Substitutions in a minibinder against a Cryptosporangium YciI family protein

The target was a YciI family protein from Cryptosporangium, or possibly one domain of it.

Target sequence: MIYAYNLLSPRPSFVTDMTDDEKAAMAAHTEYWKGLLADGVAVCFGAVLDPAGPYGLAVVEADDQAHIEQIAANDPAVRSGMTAKFHPMPGGFVRPVPAATR

Starting binder sequence: RTPGEELLRLLRANPLSAKKTKEIVVEVMINNPVTGEDFLEMMEITKEEIGKSGMSDEDQKEVIDWLEHLYDIFYN

Here is the predicted structure of the unmutated complex.
Amino acid sequence: MIYAYNLLSPRPSFVTDMTDDEKAAMAAHTEYWKGLLADGVAVCFGAVLDPAGPYGLAVVEADDQAHIEQIAANDPAVRSGMTAKFHPMPGGFVRPVPAATR
Amino acid sequence: RTPGEELLRLLRANPLSAKKTKEIVVEVMINNPVTGEDFLEMMEITKEEIGKSGMSDEDQKEVIDWLEHLYDIFYN
Repeated sequence: MIYAYNLLSPRPSFVTDMTDDEKAAMAAHTEYWKGLLADGVAVCFGAVLDPAGPYGLAVVEADDQAHIEQIAANDPAVRSGMTAKFHPMPGGFVRPVPAATR
Repeated sequence: RTPGEELLRLLRANPLSAKKTKEIVVEVMINNPVTGEDFLEMMEITKEEIGKSGMSDEDQKEVIDWLEHLYDIFYN
């Protein structure tokens, strides 16, 4: 099943005013999702620079609800106290893997 | 106008504190499609402009460290 996964910013100014602890959590969070991307669990992930407040977005192929719950619980940003939301994306149309060149 | 050119214009039009400099960089990122290579150019522009601004060495380091952190989590 494909899920939409959102990591919520704790405040609209987060990108400009992260504490040292928040920076460390975000660095670990990025490495965690790079790993999920490499394993083929994440279809894509990245930051969305919404003027109302940035947030994290991932498109995730998880086996079931228990799997996406485990992915969220293991996210270093969530373990540091940030909130993640995830919801099923019925259908979940994904493009074919692009050619290595061009 | 490139993201670097827009950034330079905004940095020169404003008094620069560490906070204001970060706000300007983020504003450019929100309003322009900033690639990783664009961001590397923006880092160099910012470093040069804050060095000319009279900003303390401590505040300059804060801005530079913040830019490097953003590069790592958004592009690297």

All structures and outcomes here were computed rather than measured, so they are plausible but untested predictions.

1. His69Phe and Ile73Val, both in the binder's fourth helix, strengthened predicted binding and gave the new running best. Phe69 lay against target Met18 and Lys23 as histidine had, while Val73 only grazed target Met26, Ala27 and Thr30, where isoleucine had rested on Met26. A nonpolar ring may suit the methionine and the lysine's hydrocarbon stem, although neither substitution was isolated.

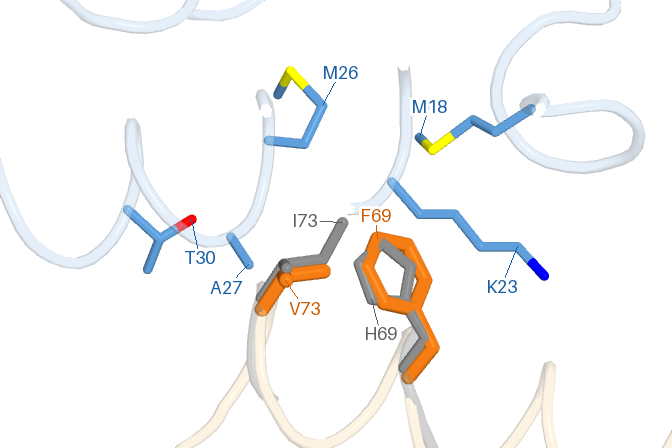
His69Phe and Ile73Val beside target Met18, Lys23, Met26, Ala27 and Thr30, with old side chains gray, new ones orange and target residues blue. These views use one predicted model apiece and draw its polar contacts as dashes; some don't hold up in repeat predictions, and the text doesn't count them.

2. Ile30Met with Gln60Met scored about level with the running best and was not kept. In the binder's second helix, Met30 covered target Leu49 and Pro51 as isoleucine had, suggesting that either hydrophobic side chain serves. Binder position 60 made no lasting target contact in either form.

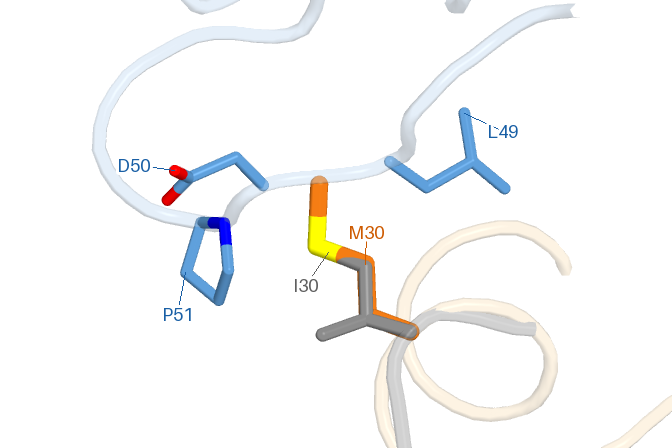
Ile30Met near target Leu49, Asp50 and Pro51.

3. Glu23Ser, Trp66Val, Leu70Tyr and Phe74Trp together were strongly disfavored by the calculation. Binder Trp66 had covered target Val15 and Thr16 and hydrogen-bonded to the Val15 backbone; the small valine lost that bond and only brushed the target. Tyr70 bonded to that backbone instead, and Trp74 added Val15 to its neighbors, but binder Val26 left target Thr16. Losing Trp66 was a plausible, unisolated cause.

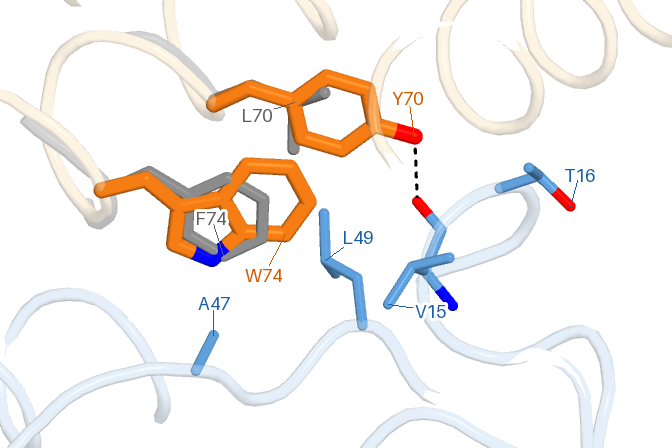
Phe74Trp and Leu70Tyr with target Val15, Thr16, Ala47 and Leu49.

4. Lys22Gln and Val73Asn scored far below the running best. Binder Gln22, in the second helix, still met target Thr16, and Asn73 replaced valine's light contacts with a hydrogen bond to target Thr30. That bond may not have repaid the loss of a positive charge or a nonpolar side chain.

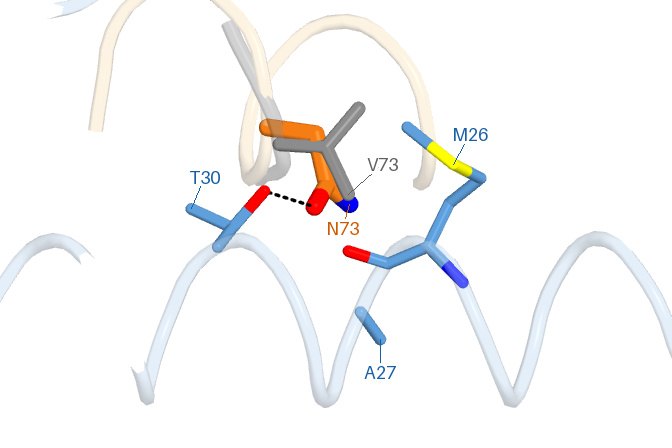
Val73Asn beside target Met26, Ala27 and Thr30.

5. Val26His was predicted to impair binding. Histidine kept valine's contacts with target Val15 and Thr16, but binder Ile30, a helical turn away, lost target Leu49. The larger, more polar ring may have disturbed the neighboring fit.

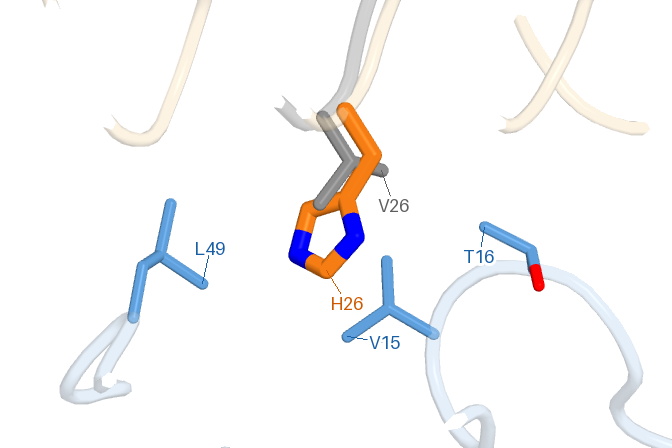
Val26His with target Val15, Thr16 and Leu49.

6. Met29Phe underperformed in silico. Both side chains leaned on target Leu49 from the binder's second helix, so the contacts did not explain the drop. Flexible methionine may fit around leucine more easily than a rigid ring.

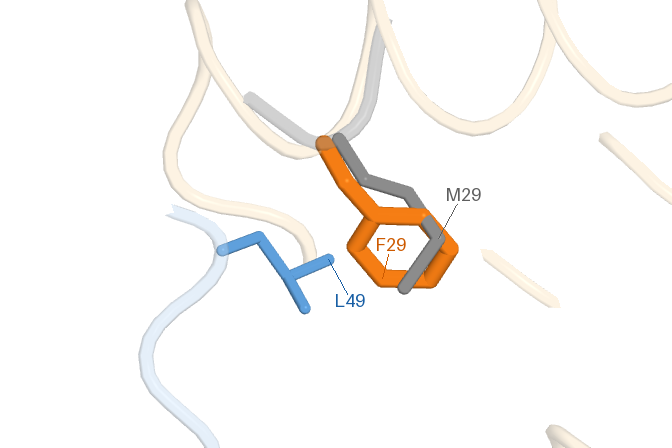
Met29Phe next to target Leu49.

7. With Phe69Leu, predicted binding was much weaker. Leucine still reached target Met18 and Lys23, so hydrophobicity alone seemed insufficient. Phenylalanine's broad, flat face probably fitted those long side chains better.

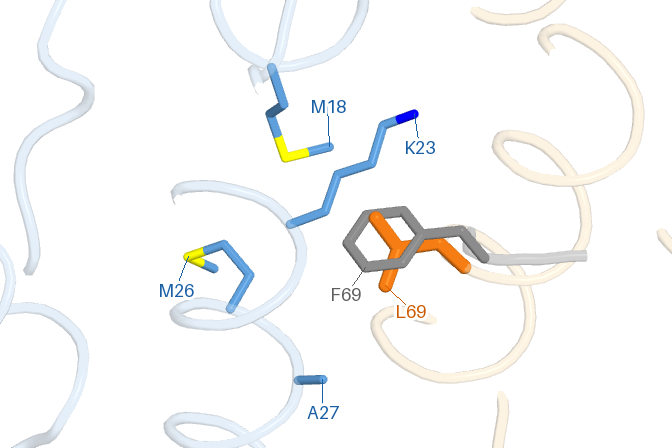
Phe69Leu among target Met18, Lys23, Met26 and Ala27.

8. Asp72Asn left predicted binding essentially unchanged and was not adopted. Binder Asp72 had only skimmed target Lys34, and asparagine made no persistent contact. Any attraction between those opposite charges apparently mattered little.

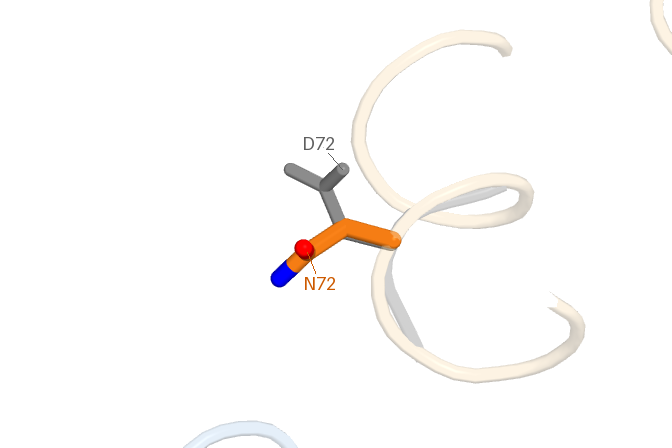
Asp72Asn, with no target residue close enough to draw.

9. Lys22Asp was heavily disfavored by the calculation. Binder Lys22 had lain along target Thr16, whereas the variant could not be placed reliably on the target. Aspartate both shortens the side chain and reverses its charge, and either might have been responsible.

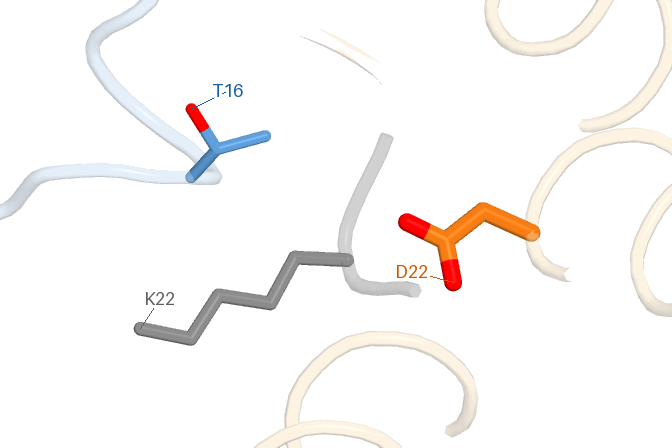
Lys22Asp near target Thr16, with the variant laid onto the earlier design's pose.

10. Phe74Arg scored below the running best. Phenylalanine had rested on target Ala47 and Leu49, which arginine scarcely reached, and binder Leu70 lost target Val15. A charged group probably suited this nonpolar patch poorly, despite new contacts from binder Lys22 to the target Thr16 backbone and from binder Val73 to target Ala27.

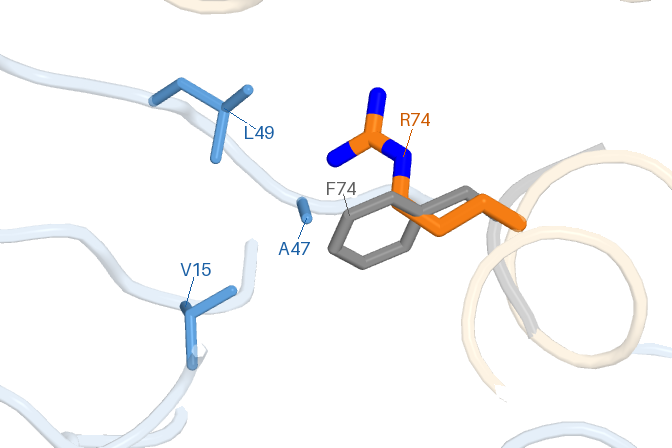
Phe74Arg with target Val15, Ala47 and Leu49.

11. Arg9Ser, Pro15Lys, Phe74Met and Asn76Ser together outperformed the running best in silico and were all carried forward. Binder positions 9 and 15 had no regular target contact before or after. Met74 kept target Leu49 but not Ala47, and binder Val73 settled against target Ala27. The terminal Ser76 retained asparagine's hydrogen bond to target Lys34, which used the binder's backbone and so needed no particular side chain. No single substitution could be credited.

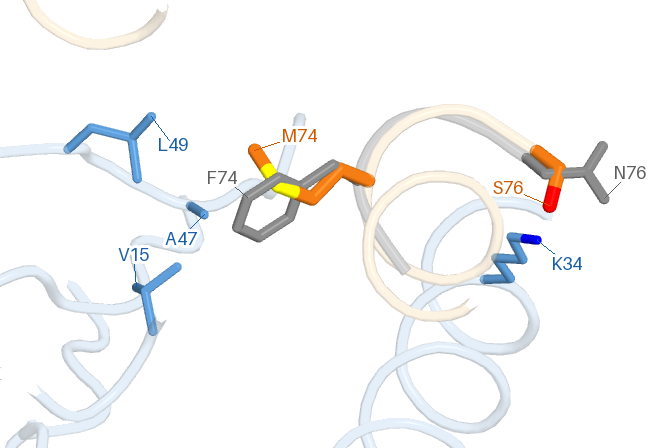
Phe74Met and Asn76Ser with target Val15, Lys34, Ala47 and Leu49.

12. Glu23Lys, Phe69Tyr, Asp72Gly and Val73Ile weakened predicted binding. Binder Tyr69 kept target Met18 and Lys23 and added a hydrogen bond to the latter's backbone, while the other positions kept their partners. The contacts offered no clear cause, though glycine tends to destabilize helices and might have loosened the binder's fourth.

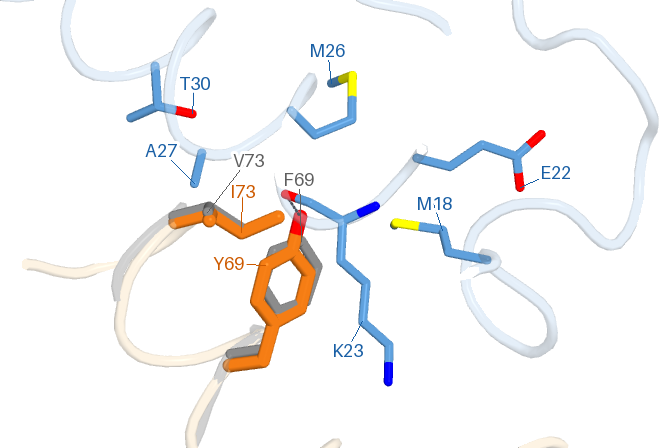
Phe69Tyr and Val73Ile near target Met18, Glu22, Lys23, Met26, Ala27 and Thr30.

13. Lys22Val with Phe69Leu underperformed by a wide margin in silico, leaving no trustworthy binding pose. Binder Lys22 had touched target Thr16 and hydrogen-bonded to its backbone, a bond that valine's side chain cannot make. Phe69Leu had already been costly alone in step 7, so valine's share was uncertain.

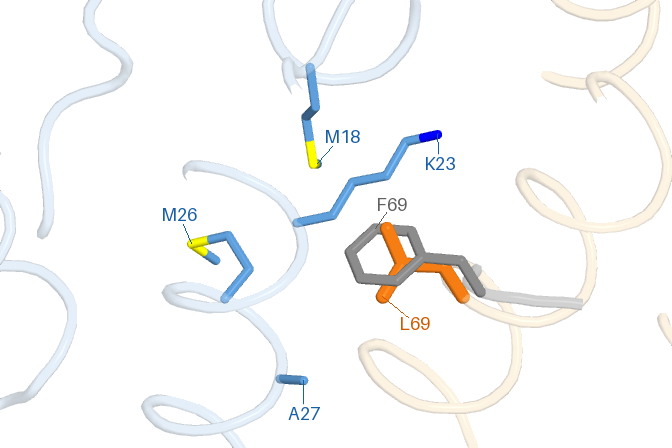
Phe69Leu beside target Met18, Lys23, Met26 and Ala27.

14. Tyr75Phe was favored by the calculation and became the running best. Neither ring, near the end of the binder's fourth helix, made lasting contact with the target, so the contacts did not explain the gain. Removing the hydroxyl may have acted through the binder's own packing.

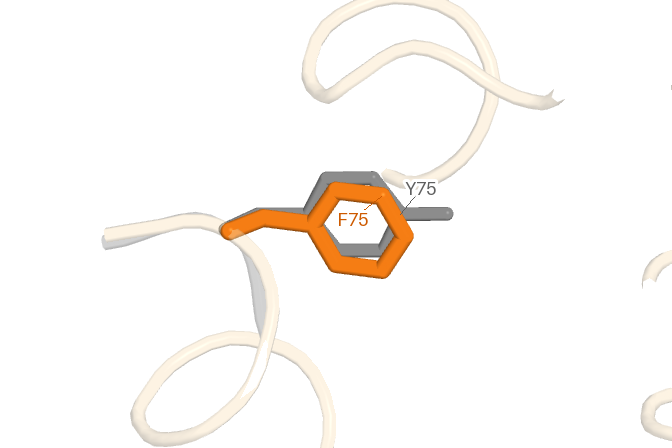
Tyr75Phe, with no target residue near enough to show.

15. Lys22Arg, Glu23Leu, Met29Gln and Ile30Val were predicted to impair binding severely, and the variant's placement was uncertain. All sat in the binder's second helix, which had met target Thr16, Leu49 and Pro51. Polar Gln29 and smaller Val30 may have weakened the hydrophobic contact around Leu49, but replacing Lys22 could also have contributed.

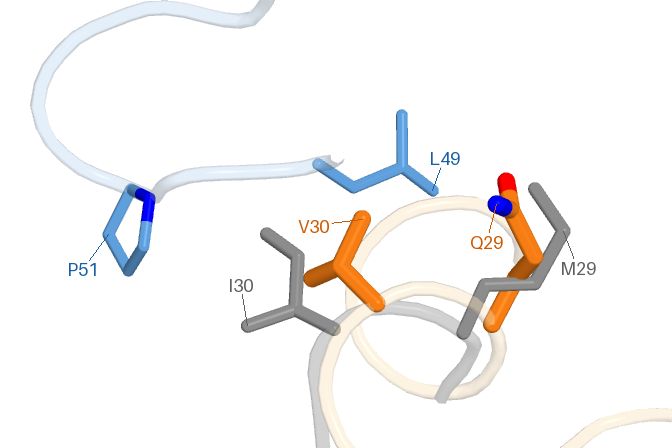
Ile30Val and Met29Gln near target Leu49 and Pro51, with the variant laid onto the earlier design's pose.

16. Phe69Trp with Val73Ile scored far below the running best. Trp69 still met target Met18 and Lys23, and Ile73 still met target Ala27, but the hydrogen bond from binder Val73's backbone to target Thr30 disappeared. Binder Lys22 gained one to the target Thr16 backbone. Enlarging two side chains a turn apart may have crowded the site.

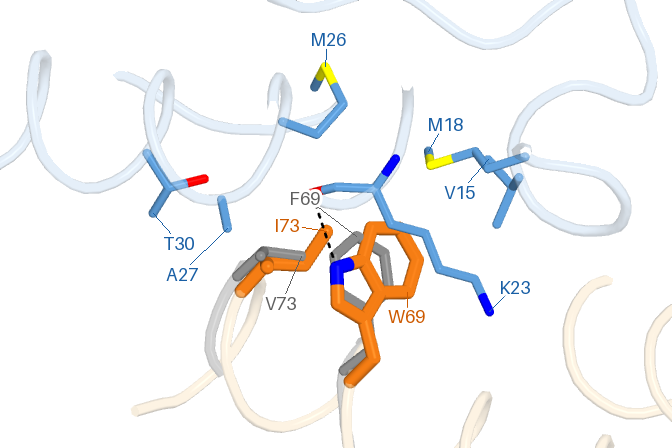
Phe69Trp and Val73Ile among target Val15, Met18, Lys23, Met26, Ala27 and Thr30.

17. Phe69His and Ser76Ala were disfavored by the calculation. His69 kept target Met18 and Lys23, and Ala76 kept the backbone hydrogen bond to target Lys34. Binder Val26, however, lost target Val15 and Thr16, even as binder Lys22 bonded to the Thr16 backbone. The result agreed with step 1 in suggesting phenylalanine over histidine, though neither step isolated that exchange.

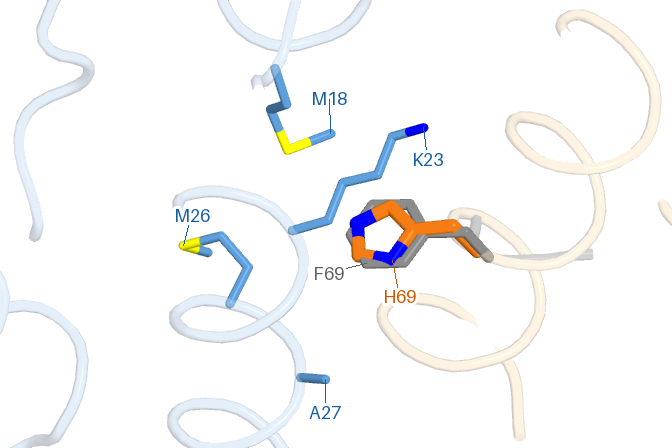
Phe69His beside target Met18, Lys23, Met26 and Ala27.

The best design overall came from step 14 and carried Arg9Ser, Pro15Lys, His69Phe, Ile73Val, Phe74Met, Tyr75Phe and Asn76Ser. It scored far above the starting binder, with a confidently predicted interface.

Final binder sequence: RTPGEELLSLLRANKLSAKKTKEIVVEVMINNPVTGEDFLEMMEITKEEIGKSGMSDEDQKEVIDWLEFLYDVMFS

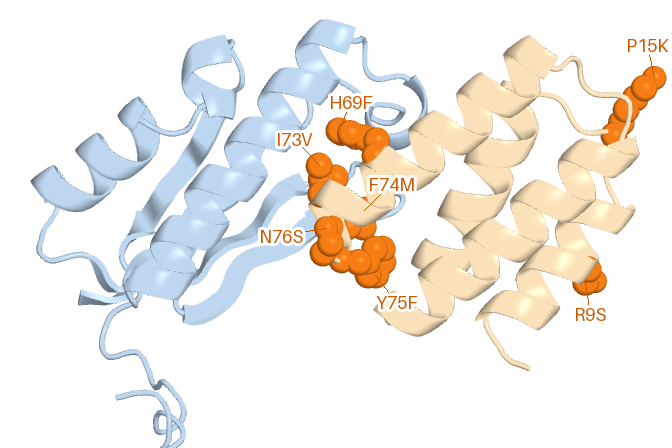
The whole final complex, with the target pale blue, the binder pale orange and side chains that differ from the start as orange spheres.

For this target, the predictions favor a largely hydrophobic face built from the binder's second and fourth helices. Around target Val15 and Thr16, they favor keeping Lys22, compact Val26, Leu70 and Trp66, whose ring can both cover the surface and hydrogen-bond to the Val15 backbone. Target Leu49 is best met by flexible Met29, with isoleucine or methionine at binder position 30 also covering Pro51.

Against target Met18 and Lys23, the calculation prefers phenylalanine at binder position 69. Small, nonpolar Val73 fits beside target Ala27, while the binder's backbone at positions 73 and 76 bonds to target Thr30 and Lys34. Methionine or phenylalanine appears suitable at position 74, and phenylalanine is favored at 75 despite lacking steady target contact.

The predictions argue against Asp22, His26, Phe29, Leu69 and Arg74 in the binder, each disfavored alone. Every other replacement of Lys22 or Phe69 also scored lower, though always alongside further substitutions. An extra hydrogen bond was no guarantee of stronger predicted binding, and preserving the nonpolar fit appears the safer choice.